Interface edits in a nanobody directed at a Dyella FCP1 homology domain protein

The starting design is a nanobody that rests mainly by its CDR3 loop against an FCP1 homology domain-containing protein from Dyella. All structures and binding outcomes here are computed predictions without experimental support.

Target sequence: MILYLDFDGVLHAEDVALDAQHRPFLRGPGTLFEHADCLATALAPYPQVAIVLSTNWVRVKSFRYAVQRLPLELRRRVIGATWHSRFAVQDELHFWWLHSASRYDQIVGDVSRRRPRWWLALDDDAHGWPASALAHLVHCDSQHGLGEPRALRQLEERLAAQCAARPSAP

Starting design: EVQLVESGGGLVQAGGSLRLSCAASGFTFDDDFDGWYRQAPGKQRVVVASIDGSDNTAYPDSVKGRFTISRDNAKNTVYLQMNSLKPEDTAVYYCAKGSEEYMGRLHWGQGTQVTVSS

The two are predicted to dock like this:
Amino acid sequence: MILYLDFDGVLHAEDVALDAQHRPFLRGPGTLFEHADCLATALAPYPQVAIVLSTNWVRVKSFRYAVQRLPLELRRRVIGATWHSRFAVQDELHFWWLHSASRYDQIVGDVSRRRPRWWLALDDDAHGWPASALAHLVHCDSQHGLGEPRALRQLEERLAAQCAARPSAP
Amino acid sequence: EVQLVESGGGLVQAGGSLRLSCAASGFTFDDDFDGWYRQAPGKQRVVVASIDGSDNTAYPDSVKGRFTISRDNAKNTVYLQMNSLKPEDTAVYYCAKGSEEYMGRLHWGQGTQVTVSS
Repeated sequence: MILYLDFDGVLHAEDVALDAQHRPFLRGPGTLFEHADCLATALAPYPQVAIVLSTNWVRVKSFRYAVQRLPLELRRRVIGATWHSRFAVQDELHFWWLHSASRYDQIVGDVSRRRPRWWLALDDDAHGWPASALAHLVHCDSQHGLGEPRALRQLEERLAAQCAARPSAP
Repeated sequence: EVQLVESGGGLVQAGGSLRLSCAASGFTFDDDFDGWYRQAPGKQRVVVASIDGSDNTAYPDSVKGRFTISRDNAKNTVYLQMNSLKPEDTAVYYCAKGSEEYMGRLHWGQGTQVTVSS
């Protein structure tokens, strides 16, 4: 089971910028990663849930940088990201896909490669999500992220349903 | 404050040409992705042109050879040259900009209407 994890608009408010030293900061109120501990608590009952990073922090900073911002309880779950540096050397059509693809397109590209039994995305960006796929999206408010109780409850409900609804082996 | 303002839309006859402009402000660093998208009534917003920080461009087959994206970094402006326009090109056209300054988040303009009459 894989959780696709965005940062901006999920673990803190969406309006993150880089300063002149290329350090990320919030442009408004709040603290970077302020909701990371509540995510760790929500995942605690489900040690089988791995995390794939679906955040621009991987491309803009690096995979290592992004992972190191997470508390240990989340960091140990991380198995990869939707972005890989090898994509930058692929042909123009793959480069177009990576730069023009919606967040949904980026995530399902990774889903098709990893072929998890179950997956959820935790994201504030619903653009490009078809109605048939919304069951996989825990949609956060961009300003409150997981600080909004409805988003956190939806996450907990979706995790419980997916872990309880495990398909029978053929 | 980040702003993207489209202009150059309007009514044009089939086979005609239009040039859309997108003026950007509120960006300090510019190693950016820029794109043009369109949305016809009742349809999803789809990309019709993109340009990256290395000036690599891409287009879907439906517009390839007819549409050209370009930019003028001195003016912070991105252009879409649309030639050989067809009635099926009728849509609201949006520019989008992704900047590393804002962690790659896409910013959108308000849209400009393009109507191609037969």

Numbering is sequential along each chain and follows no antibody scheme. In CDR3, E101 pairs its backbone with that of target L18, Y102 lies against target A17 and R27, and M103 nestles among target V16, L18, P24, W57 and V60. Binder R105 forms a salt bridge with target D15. Outside this loop, binder F33 meets target H99, and framework residue V47 meets target W96 and S100.

The first candidate carries S50L, at a CDR2 serine with no stable target contact. It is predicted to perform like the starting design, which remains the working design. The leucine reaches target F95, W96 and H99, but this added contact brings no evident benefit.

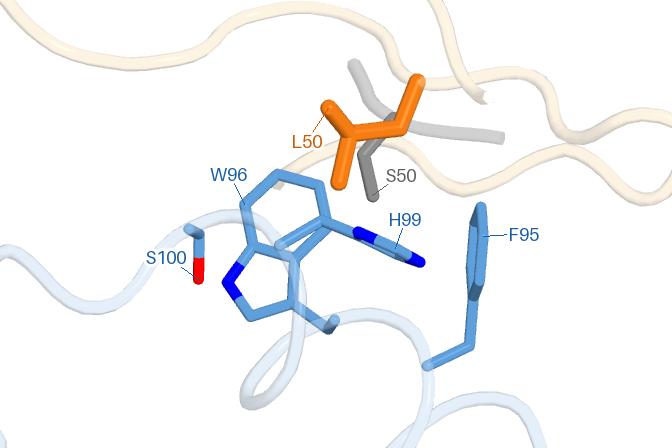
S50L beside target F95, W96, H99 and S100, with the old side chain in gray, the new one in orange and target residues in blue. The close-ups each come from a single predicted structure, whose polar contacts are dashed; some don't hold up in repeat predictions, and the text doesn't count them.

E100V replaces a CDR3 glutamate that lies against target V60. The result is a better predicted binder, and the edit is kept. Valine retains the V60 contact and probably suits this nonpolar neighbor better than a carboxylate does. Elsewhere, binder D32 gains a salt bridge with target R59, while binder R105 comes near the similarly charged target R27.

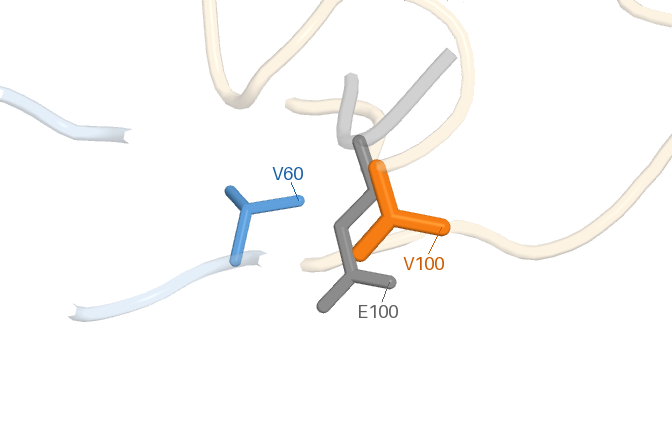
E100V beside target V60.

D55G removes a CDR2 side chain that has no lasting contact with the target. Its predicted effect on binding is null, and it is not adopted. Glycine makes no contact either, consistent with a position outside the interface.

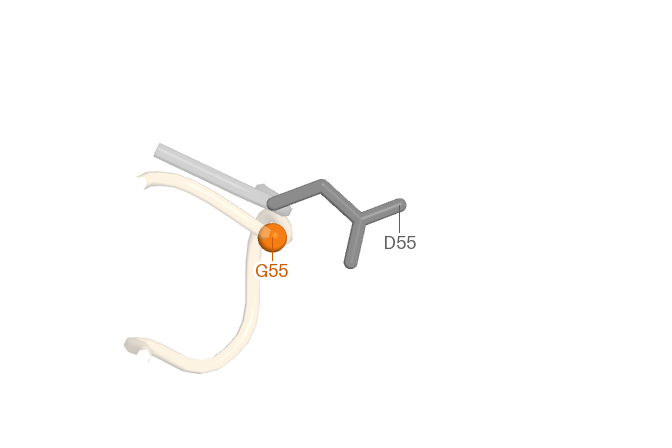
D55G, with no target residue near enough to be drawn.

N56F/G98L/L106K alters a CDR2 asparagine that grazes target Q90 and F95, and two CDR3 residues without regular partners. The candidate is predicted to outperform the working design and replaces it. Binder L98 now rests against target L98, binder F56 grazes target Q90, and K106 lightly touches target L98 and H99. Binder F29 gains contact with target H22, while the D32 salt bridge and the contacts of binder F33 and S50 with target H99 are lost. The nonpolar leucine pairing is a plausible source of the gain, though the edits are not separated.

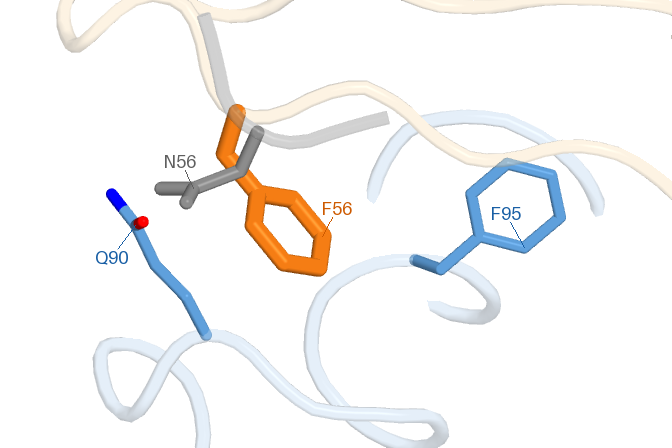
N56F beside target Q90 and F95.

G53S/A58Y changes two CDR2 residues, of which only A58 contacts the target, at F95. The model gives a better binder, and both edits are carried forward. S53 finds no partner, while Y58 lies against target F95, where an aromatic ring may cover more surface than a methyl group. The D32 salt bridge and the hydrogen bond from binder S50 to target H99 return, and binder K106 gains a hydrogen bond to the backbone of target L98. Neither edit can be credited alone.

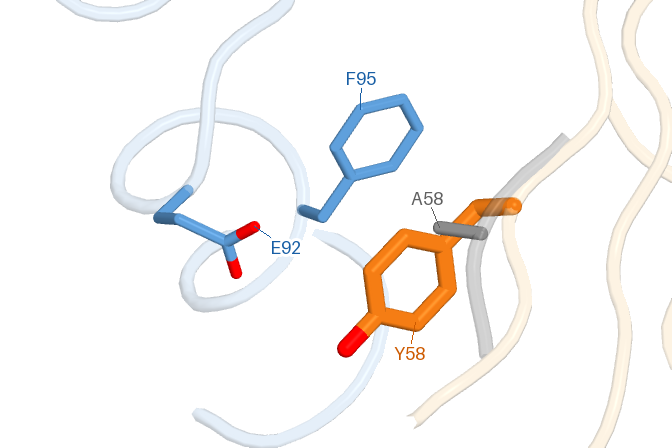
A58Y beside target E92 and F95.

E101M/M103L/K106M changes three CDR3 residues. E101 and K106 bond to the backbones of target L18 and L98, respectively, and M103 sits among target V16, L18, W57 and V60. The predicted effect on binding is strongly unfavorable, and the edits are dropped. The nanobody can no longer be placed reliably, so its new contacts are unknown. Branched leucine may fit poorly where flexible methionine sat, and methionine at 106 cannot supply lysine's hydrogen bond.

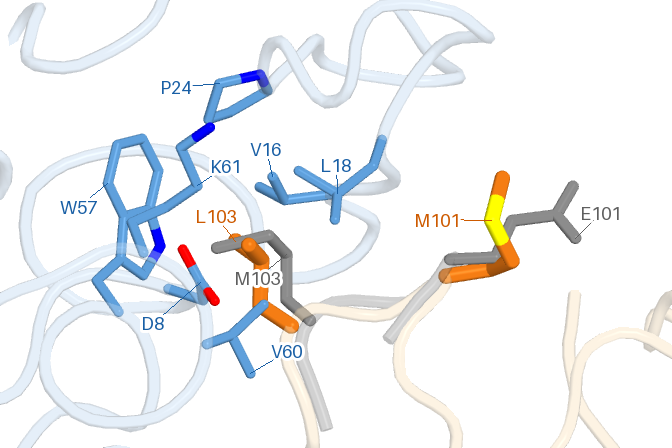
M103L and E101M with target D8, V16, L18, P24, W57, V60 and K61.

F29L/S50L/D52G replaces a CDR1 ring lying on target L18, A20 and H22, along with the CDR2 residues that hydrogen-bond to target H99 and Q90. The candidate is predicted to underperform the working design and is set aside. L29 only skims target L18, D19 and H22, L50 meets target F95 and H99, and G52 has no partner. Binder K106 also loses its hydrogen bond. Reduced packing and lost polar contacts probably outweigh the added nonpolar contact.

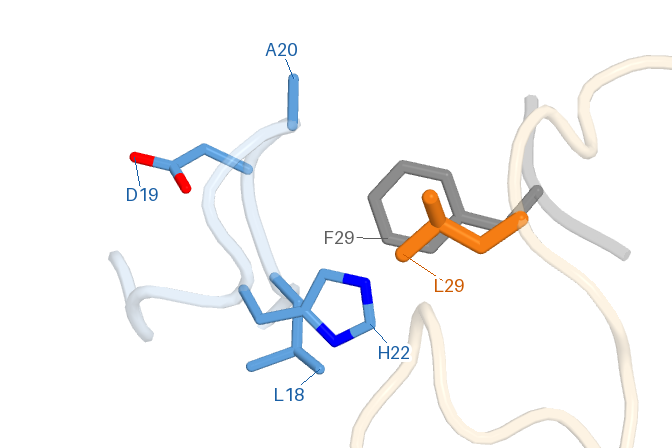
F29L beside target L18, D19, A20 and H22.

F56V/K106L replaces a ring that now rests on target F95 and the lysine bonded to the backbone of target L98. The prediction is a far worse binder, so the working design stands. V56 only brushes target H94, L106 makes no stable contact, and the D32 salt bridge disappears. Both positions give up an interaction, and either loss could contribute.

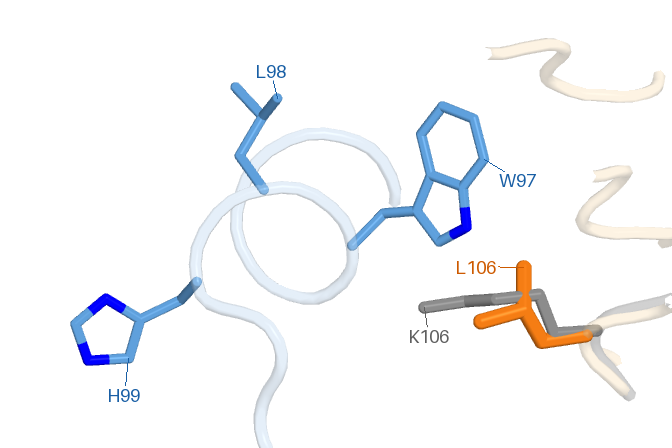
K106L beside target W97, L98 and H99.

Y102F removes the hydroxyl from the CDR3 ring that lies against target A17 and R27. The computed effect on binding is null, and tyrosine stays. Phenylalanine keeps both contacts, which suggests that the hydroxyl adds little.

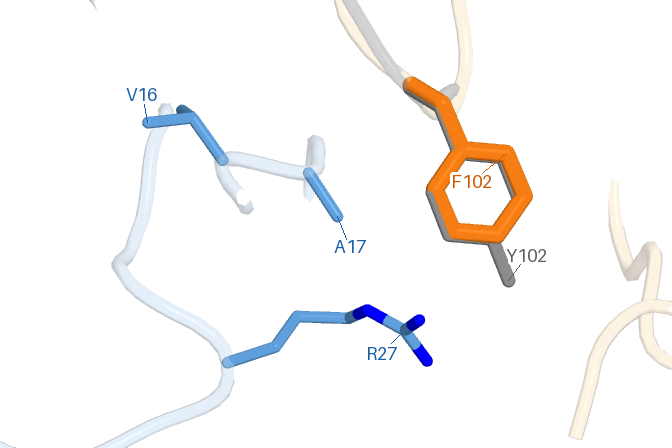
Y102F beside target V16, A17 and R27.

D52K/L98Q/Y102V changes the binder's partners for target Q90, for target L98, and for target A17 and R27, respectively. The candidate is predicted to fall far below the working design and is not kept. Each new side chain makes only glancing contact near the old site, and the D32 salt bridge is lost. A lost hydrogen bond, a polar group beside a target leucine and a missing ring are all possible causes.

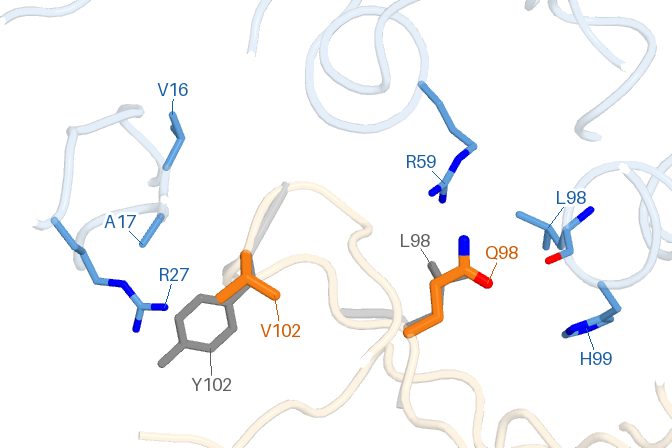
Y102V and L98Q with target V16, A17, R27, R59, L98 and H99.

R105K replaces a CDR3 arginine that bonds to the backbone of target E14 and V16 and pairs with target D15. No change in binding is predicted, and arginine is retained. Lysine forms a salt bridge with target E14 instead, so this acidic loop appears to accept a positive charge in more than one arrangement.

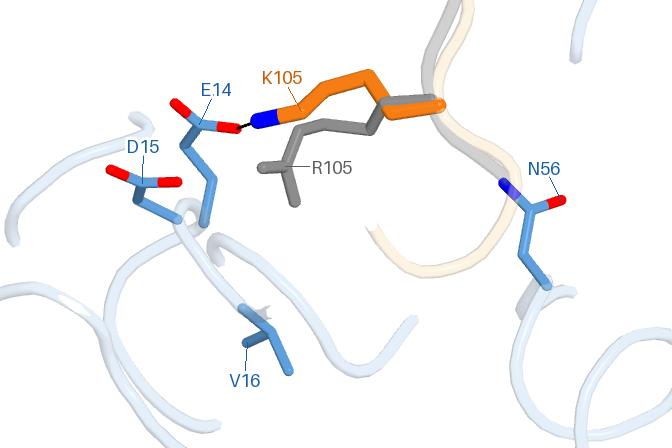
R105K beside target E14, D15, V16 and N56.

F33Y/Y58A/K106V alters the CDR1 ring against target L98 and H99, the CDR2 ring against target F95, and the lysine bonded to target L98. The modelled effect on binding is strongly unfavorable, and the edits are discarded. Y33 shifts to target F95 and W96, A58 meets target E92, and V106 meets target S100. Binder Y37 and S50 find new hydrogen bonds, but binder V47 and S50 lose interactions with target H99, and the D32 salt bridge breaks. This face of the nanobody seems to slip into a less suitable position along the target helix.

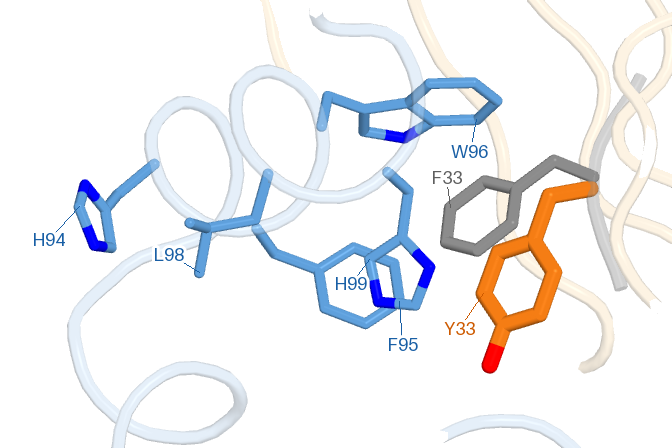
F33Y beside target H94, F95, W96, L98 and H99.

F33Y/V100Q/R105Y again changes the ring against target L98 and H99, together with a valine now in light contact with target L18 and V60 and the arginine paired with target D15. The candidate is predicted to underperform the working design by a wide margin and is dropped. No dependable placement emerges, so contacts cannot explain the result. Removing the positive charge at 105 and restoring polarity at 100 are plausible liabilities.

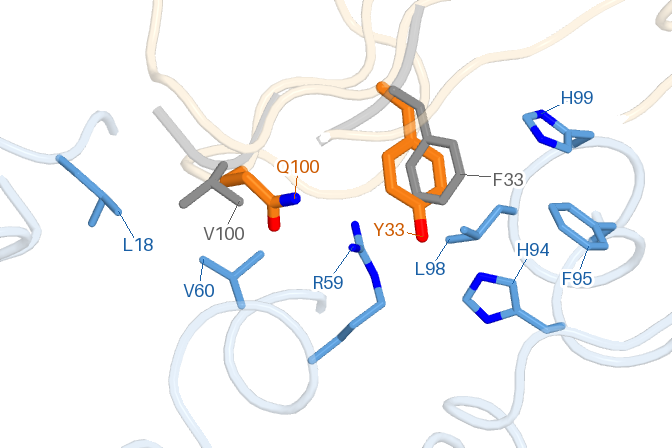
F33Y and V100Q, laid onto the earlier design's pose, with target L18, R59, V60, H94, F95, L98 and H99.

F56I exchanges the CDR2 ring on target F95 for a branched aliphatic side chain. Predicted binding is essentially unchanged, and phenylalanine stays. Isoleucine only grazes target Q90, and the D32 salt bridge is lost. Neither that bridge nor the ring at binder position 56 therefore appears essential.

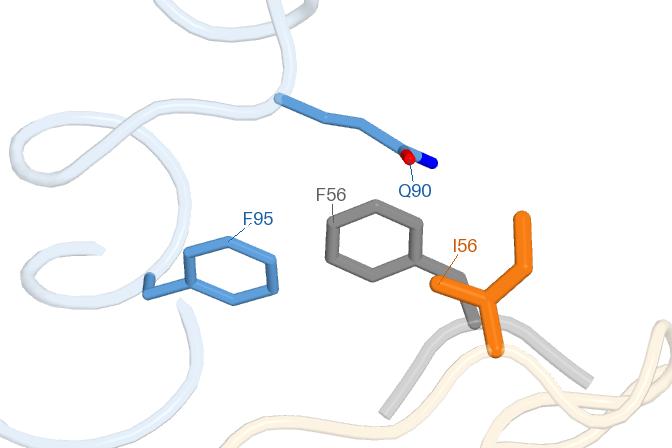
F56I beside target Q90 and F95.

Y102A/G104A removes the ring against target A17 and R27 and adds a methyl group to a glycine that skirts target N56, R59 and V60. The expected effect on binding is strongly unfavorable, and neither edit is kept. The model yields no trustworthy arrangement of the complex. Lost ring packing could be responsible, as could crowding or backbone strain at 104.

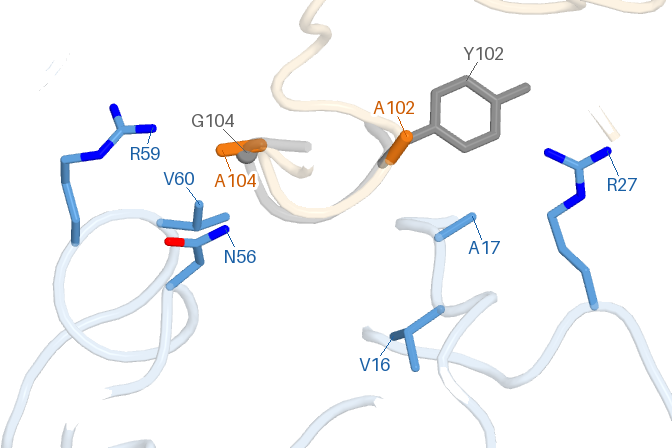
G104A and Y102A with target V16, A17, R27, N56, R59 and V60.

Y102V on its own replaces the tyrosine against target A17 and R27. The candidate is predicted to perform far below the working design, which stands. Valine only brushes target V16 and R27, and binder D52 loses its hydrogen bond to target Q90. Since phenylalanine is tolerated, the position probably needs the reach and flat face of a ring. This edit could also suffice to explain the result for D52K/L98Q/Y102V.

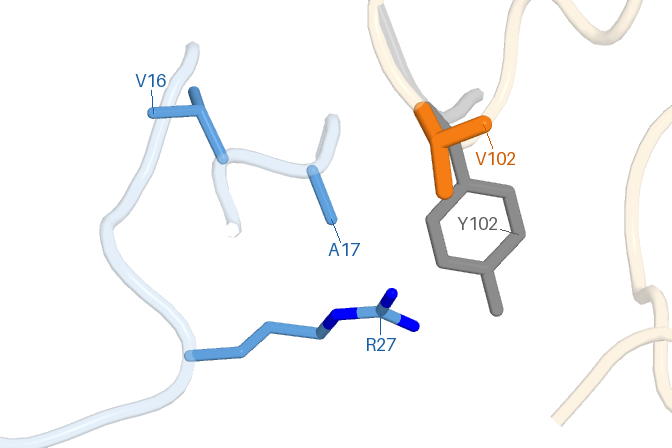
Y102V beside target V16, A17 and R27.

The best design overall carries G53S/N56F/A58Y/G98L/E100V/L106K. It is predicted to bind far better than the starting design, with moderate confidence in the modelled interface.

Final design: EVQLVESGGGLVQAGGSLRLSCAASGFTFDDDFDGWYRQAPGKQRVVVASIDSSDFTYYPDSVKGRFTISRDNAKNTVYLQMNSLKPEDTAVYYCAKLSVEYMGRKHWGQGTQVTVSS

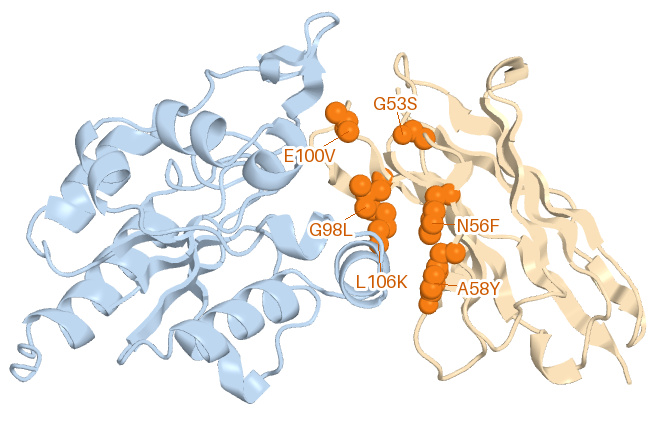
The whole final complex, with the target in pale blue, the binder in pale orange and side chains that differ from the start as orange spheres.

Against this target, the predictions favor a CDR3 that pairs its backbone at 101 with target L18, presents an aromatic ring at 102 to target A17 and R27, and sets M103 among target V16, L18, W57 and V60. Valine is preferred to glutamate at 100, beside target V60, and either arginine or lysine at 105 suits the acidic target E14 and D15.

Along the target helix bearing F95, L98 and H99, the favored design supplies nonpolar surface from binder F33, Y58 and L98, with hydrogen bonds from binder Y37, S50 and K106. Binder F29 adds a ring near target H22, and binder D52 bonds to target Q90. Support for these preferences comes from modelled contacts and combined edits, so their individual weights are uncertain. Leucine at 50, glycine at 55 and isoleucine at 56 are each tolerated in the binder without predicted gain.

The clearest edit to avoid is replacing the ring at 102 with a small aliphatic side chain. The predictions also disfavor the combinations that alter binder M103 or G104, remove the charge at 105, or put a nonpolar residue in place of K106, although none of those edits is assessed alone.